The target is deoxyuridine 5'-triphosphate nucleotidohydrolase from Dinothrombium tinctorium: MSLKPILKVKKITENAHLPQKCTEFSAGFDLFSAYDYVVNPKTRILIKTDLQFEFPENCYGRIAPRSSLASKFSIDIGAGVIDADFRGNVCVVFINNGKKKFDVKKGMRIAQIICEKYESPQIVEVDCLNKTERNEQGFGSTGL

The starting design is an 89-residue minibinder: GSAEYDALVAEYKPILEEFIAALKKDAGDPLVKEMLDILEEYGKEVTKENLEEVVAKLPAVGYQPDFPAEKYEDVYDRLVDVIDKILDQ

Predicted complex (target, then binder):
């Protein structure tokens, strides 16, 4: 039996809802609002989840938008890095890029969290980099 | 203009009635009843203020964990899309 990594979750209050996977193959787990909010057009707020996390070894948490909230209501997520040693109340920087106010009610899905593996490399300054076929090609390159 | 607005309202009304009819079939579910109540309170009289309330309030119910979202997704999406067009007038 392979060991499945564990995301340890603690509720701060009874308002919290444990993260919930949308489908068997979803990368993220839904995050829920612990309180009511009204988010005016073109503004952002901090939404409390009232959850504390302990991520699996070599993982951090990335908060991402739910695709339907993004596509239908122009909701985006700011920041979103939850460091592996953070034990505070996880908050969602909830951005309403839409033209209309948006009601957030206690218990509704507002975002998702993904446990992502990461590296912590040593930063070394160099004078040149190895060349690649892509090299400097990108949005600002001279290539069409 | 005014003709485009009238056409959008004409598009909106059948979608609203379809959604209300579907919700009524399941109104024993408290979350379904809540969504129905929002549409009946704000959706029937087409004003900017009412439609803004619909768009603001529907997600607070539709994104609750126990709301049966899959059943209503198509009509919900069509309603929100037409509301956005009306509000852009």
């Amino acid at each position: 039996m392979s060991l499945k990594p564990i995301l340890k979750v603690k509720k701060i209050t009874e308002n919290a809802h444990l993260p919930q996977k949308c489908t068997e193959f979803s990368a993220g787990f839904d995050l829920f609002s612990a309180y009511d909010y009204v988010v005016n057009p073109k503004t952002r707020i901090l939404i409390k989840t009232d959850l504390q996390f302990e991520f699996p070894e070599n993982c951090y948490g990335r908060i991402a938008p739910r695709s339907s909230l993004a596509s239908k209501f122009s909701i985006d997520i700011g920041a979103g890095v939850i460091d592996a040693d953070f034990r505070g109340n996880v908050c969602v920087v909830f951005i309403n890029n839409g033209k209309k106010k948006f009601d957030v009610k206690k218990g509704m899905r507002i975002a998702q969290i993904i446990c992502e593996k990461y590296e912590s490399p040593q930063i070394v300054e160099v004078d040149c980099l190895n060349k690649t076929e892509r090299n400097e090609q990108g949005f600002g390159s001279t290539g069409l | 203009g005014s003709a485009e607005y009238d056409a959008l309202v004409a598009e909106y009304k059948p979608i609203l009635e379809e959604f209300i009819a579907a919700l009524k079939k399941d109104a024993g579910d408290p979350l379904v009843k809540e969504m129905l109540d929002i549409l009946e309170e704000y959706g029937k009289e087409v004003t900017k203020e009412n439609l803004e309330e619909v768009v603001a309030k529907l997600p607070a119910v539709g994104y609750q964990p126990d709301f049966p979202a899959e059943k209503y997704e198509d009509v919900y999406d069509r309603l929100v899309d037409v509301i956005d067009k009306i509000l852009d007038q």

The site combines a target helix carrying S68, L69, K72 and F73 with a lysine-rich stretch of loop and strand from K99 to R109, and F32 lies at one edge. The binder meets it mainly through helices 3 and 4 and the loop between them.

All structures and changes in binding described here come from computation, not measurement. Each variant is compared with its parent, the best design up to that point. Substitutions are always in the binder.

## Variant 1: A56->K

A56, in helix 3, rests against target K101 and forms a backbone hydrogen bond with target D103. The A56->K change seems to hurt predicted binding badly. No reliable binding mode emerges, possibly because a long, positive side chain fits poorly so close to K101.

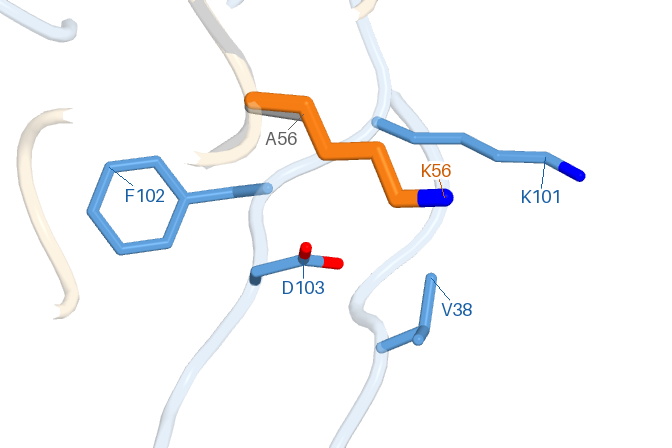
A56->K near target K101, F102 and D103, with the old side chain gray, the new one orange and target residues blue. Dashes in these pictures mark polar contacts in a single prediction; the text counts only contacts that most of the models share.

## Variant 2: E53->W

E53, in helix 3, forms a salt bridge with target K101. E53->W is predicted to yield a much looser binder. The complex cannot be modelled with confidence, but a bulky, neutral ring is probably a poor replacement for the charge pair.

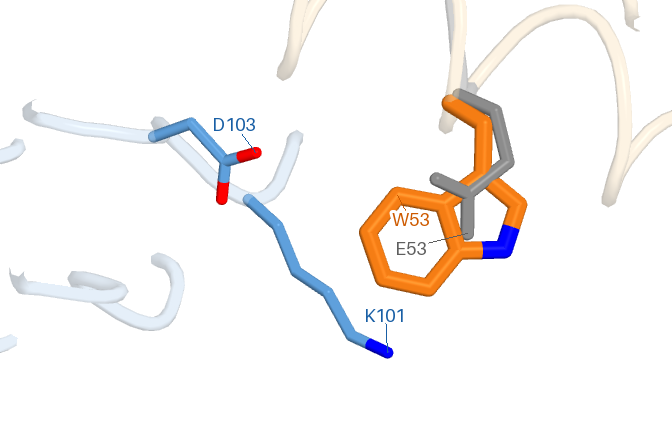
E53->W near target K101 and D103.

## Variant 3: V55->Y

V55, in helix 3, touches target F73 and K100. V55->Y likely makes the binder tighter than the parent, by prediction, and is carried forward.

Tyrosine keeps those contacts and adds a hydrogen bond to the backbone of target K72, while binder D88 shifts its salt bridge from target K99 to K100. The larger ring may fill the space beside F73 better than valine does.

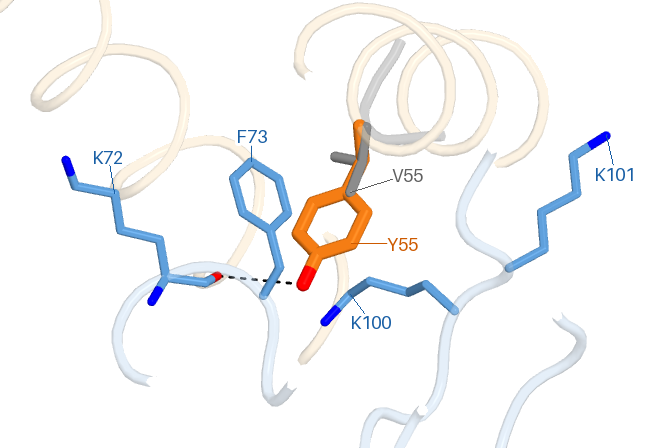
V55->Y near target K72, F73 and K100.

## Variant 4: Y63->P

Y63, at the end of helix 3, lies against target R66, L69, M108 and R109, and hydrogen-bonds to target S68 and the R109 backbone. Under Y63->P, the interface is expected to become far weaker. The binder has no dependable placement. Proline lacks both the aromatic ring and a backbone NH, and either loss could matter.

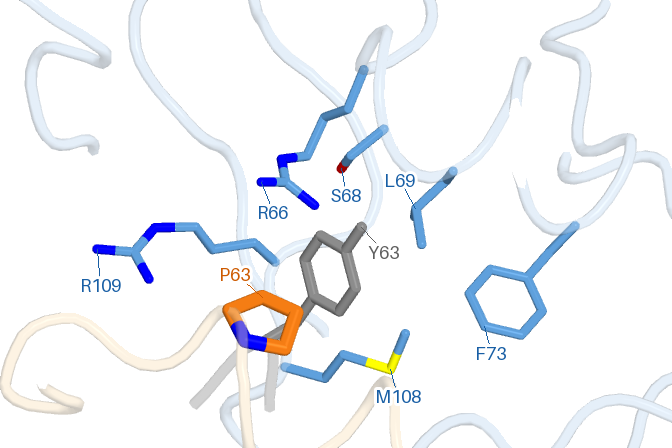
Y63->P near target R66, S68, L69, M108 and R109.

## Variant 5: E53->M and A60->I

E53 pairs with target K101, and A60, also in helix 3, touches target D103 and K105. The model says E53->M with A60->I greatly weakens the interface. The resulting contacts are uncertain. Lost charge at 53 and added bulk at 60 are both plausible causes.

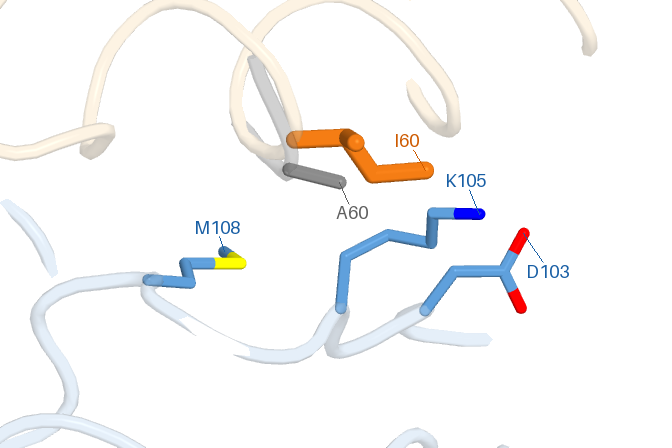
A60->I near target D103, K105 and M108.

## Variant 6: A60->I

Here A60, lying against target D103 and K105, is replaced on its own. The A60->I change seems to hurt predicted binding, though less than the pair does.

Isoleucine touches the same residues, but binder Y55, A56 and Q64 lose hydrogen bonds to the target backbone. The branched side chain may hold the surfaces apart. The milder decline suggests that E53->M adds to the damage in variant 5.

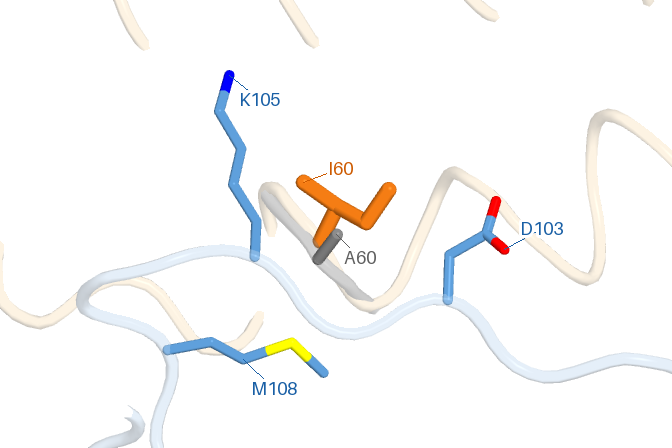
A60->I beside target D103, K105 and M108.

## Variant 7: A56->L and A60->N

A56 and A60 sit a helical turn apart, facing target K101, D103 and K105. A56->L with A60->N yields a much looser binder in the calculation.

L56 touches K101 and D103 without the backbone hydrogen bond, and N60 touches only K105. Binder E34 and E53 lose their salt bridges, and Y55 its hydrogen bond. This face of the helix appears to have little spare room.

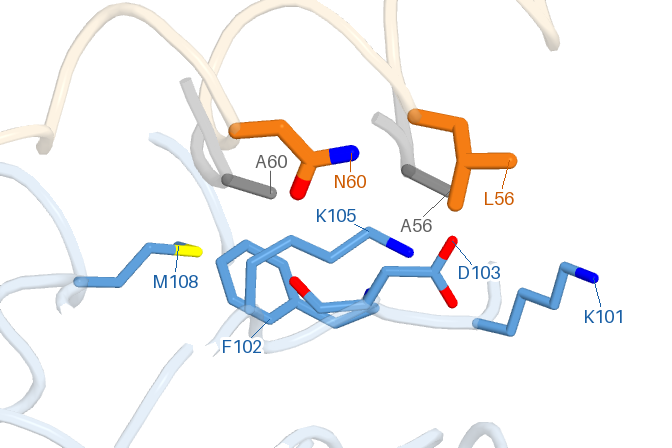
A56->L and A60->N near target K101, D103 and K105.

## Variant 8: Y55->W and D88->Y

Y55 contacts target F73, K100 and the K72 backbone, while D88, in helix 4, pairs with K100. Together, Y55->W and D88->Y likely make the modelled binder far looser than the parent.

W55 keeps the packing but loses the hydrogen bond, and Y88 leans on target K99 with no salt bridge. Either lost polar interaction could contribute.

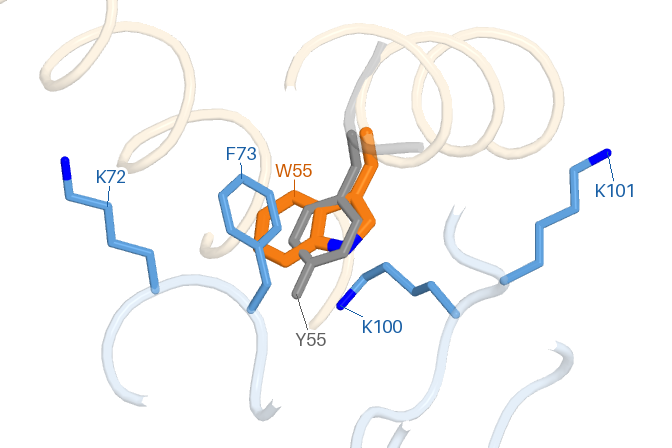
Y55->W near target K72, F73 and K100.

## Variant 9: A60->S

A60 presents its methyl group to target D103 and K105. Under A60->S, the interface is predicted to become stronger, and this variant becomes the parent.

Serine touches the same residues, so the contacts do not explain the gain. A small, polar side chain may simply suit these charged neighbors.

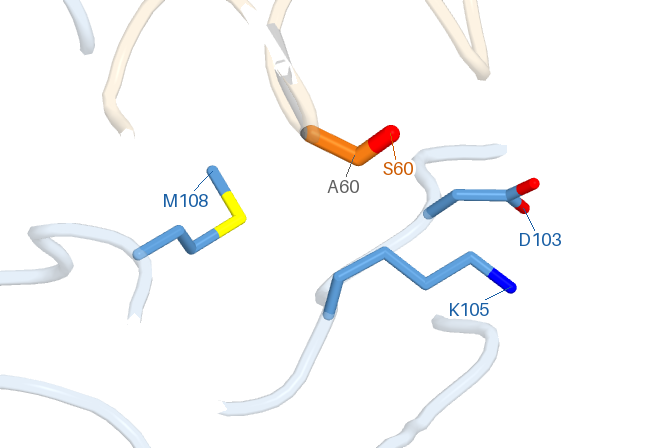
A60->S near target D103, K105 and M108.

## Variant 10: P65->K and Y76->F

P65, in the loop, touches target F32, and Y76, in helix 4, touches target F73. The model says P65->K with Y76->F strengthens the interface, and both are kept.

Both contacts persist, and K65 adds a backbone hydrogen bond with target G107. Nearby, binder Y63 shifts its packing from target R109 to S68, and binder Q64 leaves target M108. Replacing proline frees a backbone NH, a plausible source of the gain, although neither substitution is tested alone.

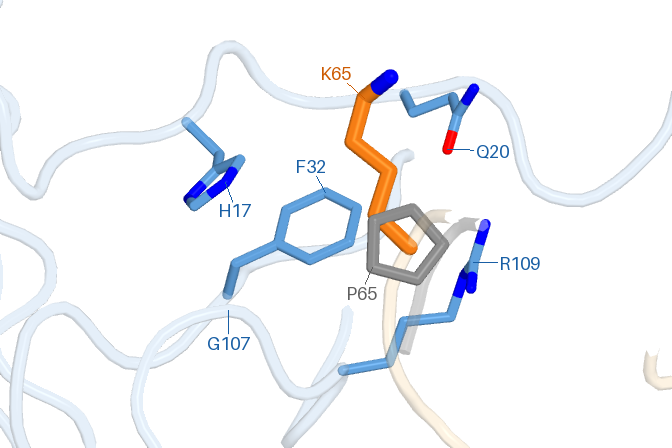
P65->K near target H17, F32 and G107.

## Variant 11: S60->Y and V80->I

S60 meets target D103 and K105, and V80, in helix 4, meets target F73. The combination of S60->Y and V80->I seems to hurt predicted binding severely.

Y60 additionally reaches target V104 and I80 stays on F73, but binder Q64 leaves target G107 and binder D77 loses its salt bridge with target K72. Crowding at 60 would fit the earlier results, though I80 may share the blame.

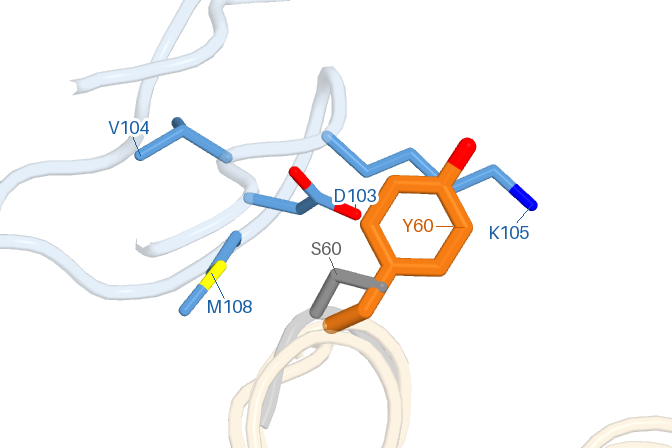
S60->Y near target D103, V104 and K105.

## Variant 12: S60->A and K65->P

S60 touches target D103 and K105, while K65 touches target F32 and bonds to target G107. Restoring the starting residues with S60->A and K65->P is computed to yield a much looser binder.

The packing remains, but the G107 hydrogen bond disappears. Since binder F76 is still present, it seems unable to sustain the recent gains by itself.

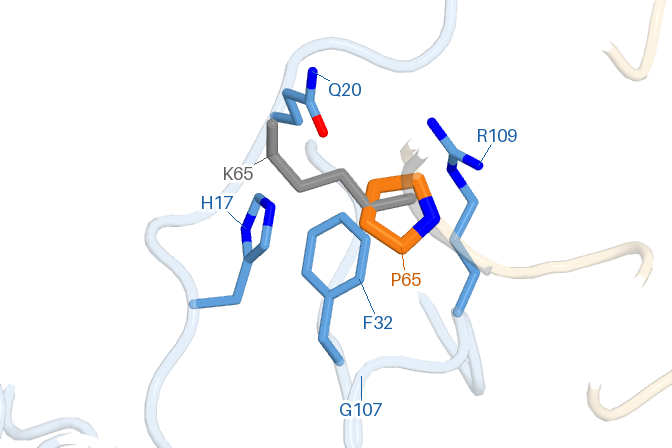
K65->P near target H17, F32 and G107.

## Variant 13: Y55->Q and F76->L

Y55 and F76 both lie against target F73, and Y55 also touches target K100. By prediction, Y55->Q with F76->L likely makes the binder far looser than the parent. No convincing complex is found, perhaps because removing both rings leaves F73 poorly covered.

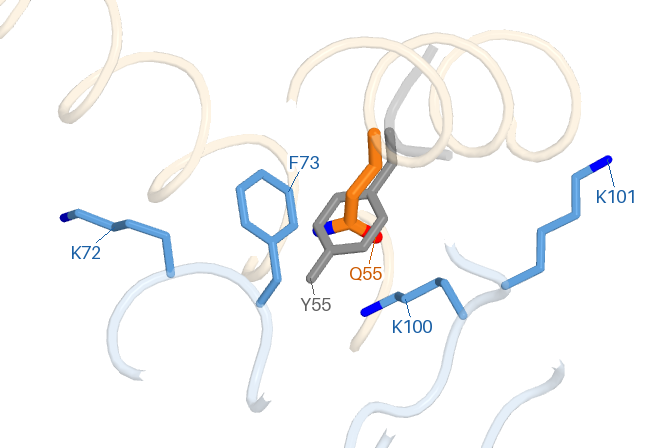
Y55->Q near target K72, F73 and K100.

## Variant 14: A56->E and S60->V

A56 touches target K101 and bonds to the backbone of target D103, while S60 touches D103 and target K105. Under A56->E and S60->V, the interface is expected to become weaker.

E56 forms a salt bridge with K101 but loses the backbone bond and sits near the like-charged D103. V60 keeps serine's contacts. Binder D81 gains a salt bridge with target K72, while binder E34, E53 and K57 lose theirs, so the new charge pairs apparently fail to cover the cost.

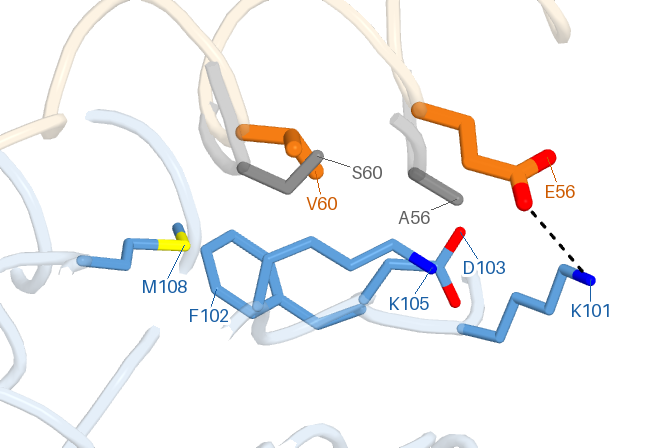
A56->E and S60->V near target K101, D103 and K105.

## Variant 15: A56->W

A56, next to target K101 and the D103 backbone, is exchanged for the largest side chain. The model says A56->W sharply weakens the interface.

Tryptophan spreads over target V38, K101, F102 and D103, yet the backbone hydrogen bond and the salt bridges of binder E34, E53 and K57 vanish. Close approach of helix 3 probably matters more than the extra surface.

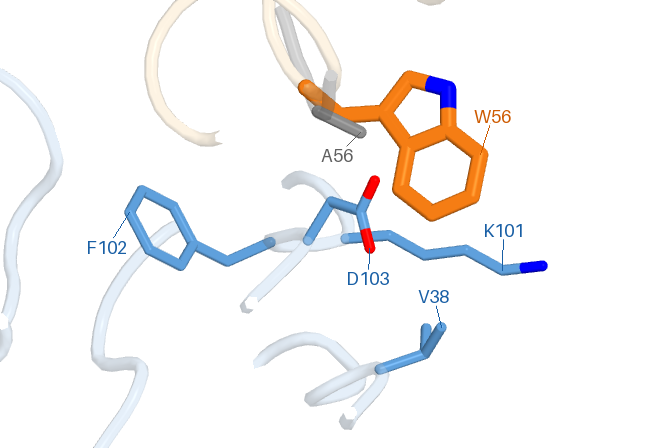
A56->W near target V38, K101, F102 and D103.

## Variant 16: K65->A and V80->F

K65 contacts target F32 and G107, and V80 contacts target F73. K65->A with V80->F seems to do little to predicted binding, and the parent is retained.

A65 keeps F32 and the G107 hydrogen bond and also touches target H17. F80 remains on F73, while binder D88 loses its salt bridge. Unless the substitutions offset each other, the backbone at 65 appears more important than the lysine side chain.

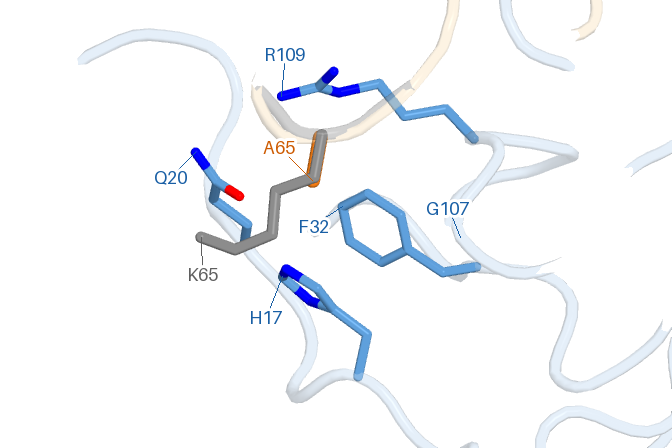
K65->A near target H17, F32 and G107.

## Variant 17: P59->K and L87->Q

P59, in helix 3, nestles against target F73 and F102, and L87, in helix 4, lies along target K100. P59->K with L87->Q likely makes the modelled binder far looser than the parent. Its position on the target is unresolved. Placing a charge against the aromatic patch may be costly, as may losing the leucine.

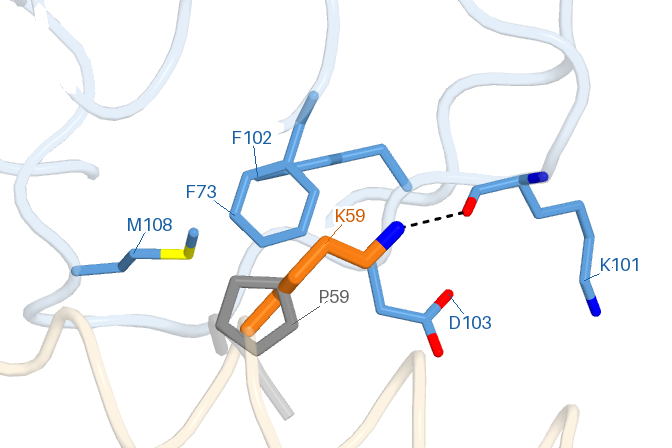
P59->K near target F73 and F102.

## Variant 18: E34->A and F76->M

E34, in helix 2, pairs with target K105, and F76 touches target F73. Under E34->A and F76->M, the predicted interface becomes neither clearly stronger nor weaker, so the parent stands.

Neither new residue holds a lasting target contact, and binder Y63 no longer packs against target S68. Both substituted positions therefore look peripheral.

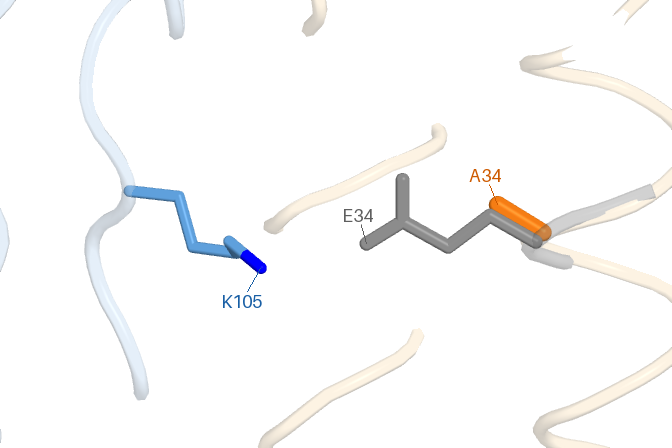
E34->A near target K105.

## Variant 19: Q64->V

Q64, in the loop, hydrogen-bonds to the backbone of target K106, touches target G107 and bonds through its own backbone to target R109. The model says Q64->V weakens the interface.

Valine keeps the R109 bond and touches target G107 and M108, but cannot bond to K106. Binder Y63 loses its contact with target R66 and its hydrogen bond to S68, and binder S60 leaves target K105. Glutamine may help seat this whole segment.

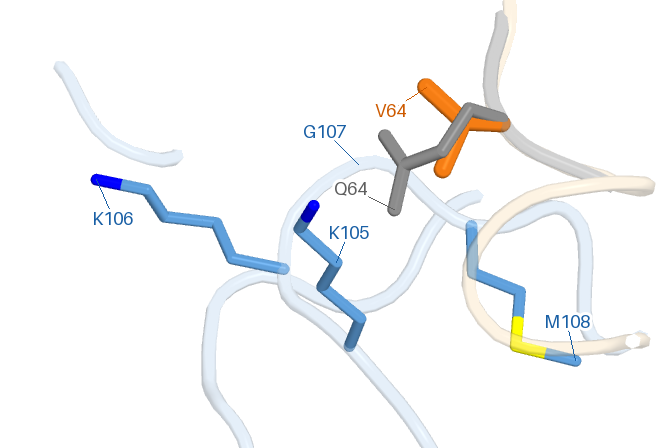
Q64->V near target K106, G107 and M108.

## The final design

The best design is variant 10, which carries V55->Y, A60->S, P65->K and Y76->F: GSAEYDALVAEYKPILEEFIAALKKDAGDPLVKEMLDILEEYGKEVTKENLEEVYAKLPSVGYQKDFPAEKYEDVFDRLVDVIDKILDQ

It is predicted to bind far better than the starting design, and its interface is modelled with confidence.

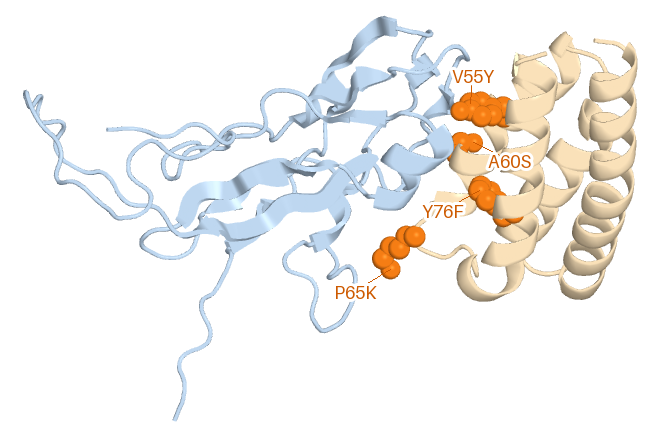
The final complex, with the target pale blue, the binder pale orange and side chains that differ from the start as orange spheres.

## What the target wants

The predictions favor a nonpolar cover for target F73 and F102, built around binder Y55 and P59. The hydrogen bond from Y55 to target K72 is absent from the final model, so ring packing is probably its lasting contribution. Binder positions 76 and 80 appear more tolerant, accepting methionine and phenylalanine respectively in paired substitutions.

Along target K106 to R109, the predictions favor tyrosine at binder position 63, glutamine at 64 and a residue with a free backbone NH at 65. Against the target strand they favor small side chains, alanine at 56 and serine at 60. Acidic binder residues complement the target's lysines, with E53 apparently more important than E34.

The changes to avoid are added bulk at binder positions 56 and 60, proline at 63 or 65, and loss of the charge at 53 or the amide at 64. A charge at 59 is also suspect, although it is tested only in a pair.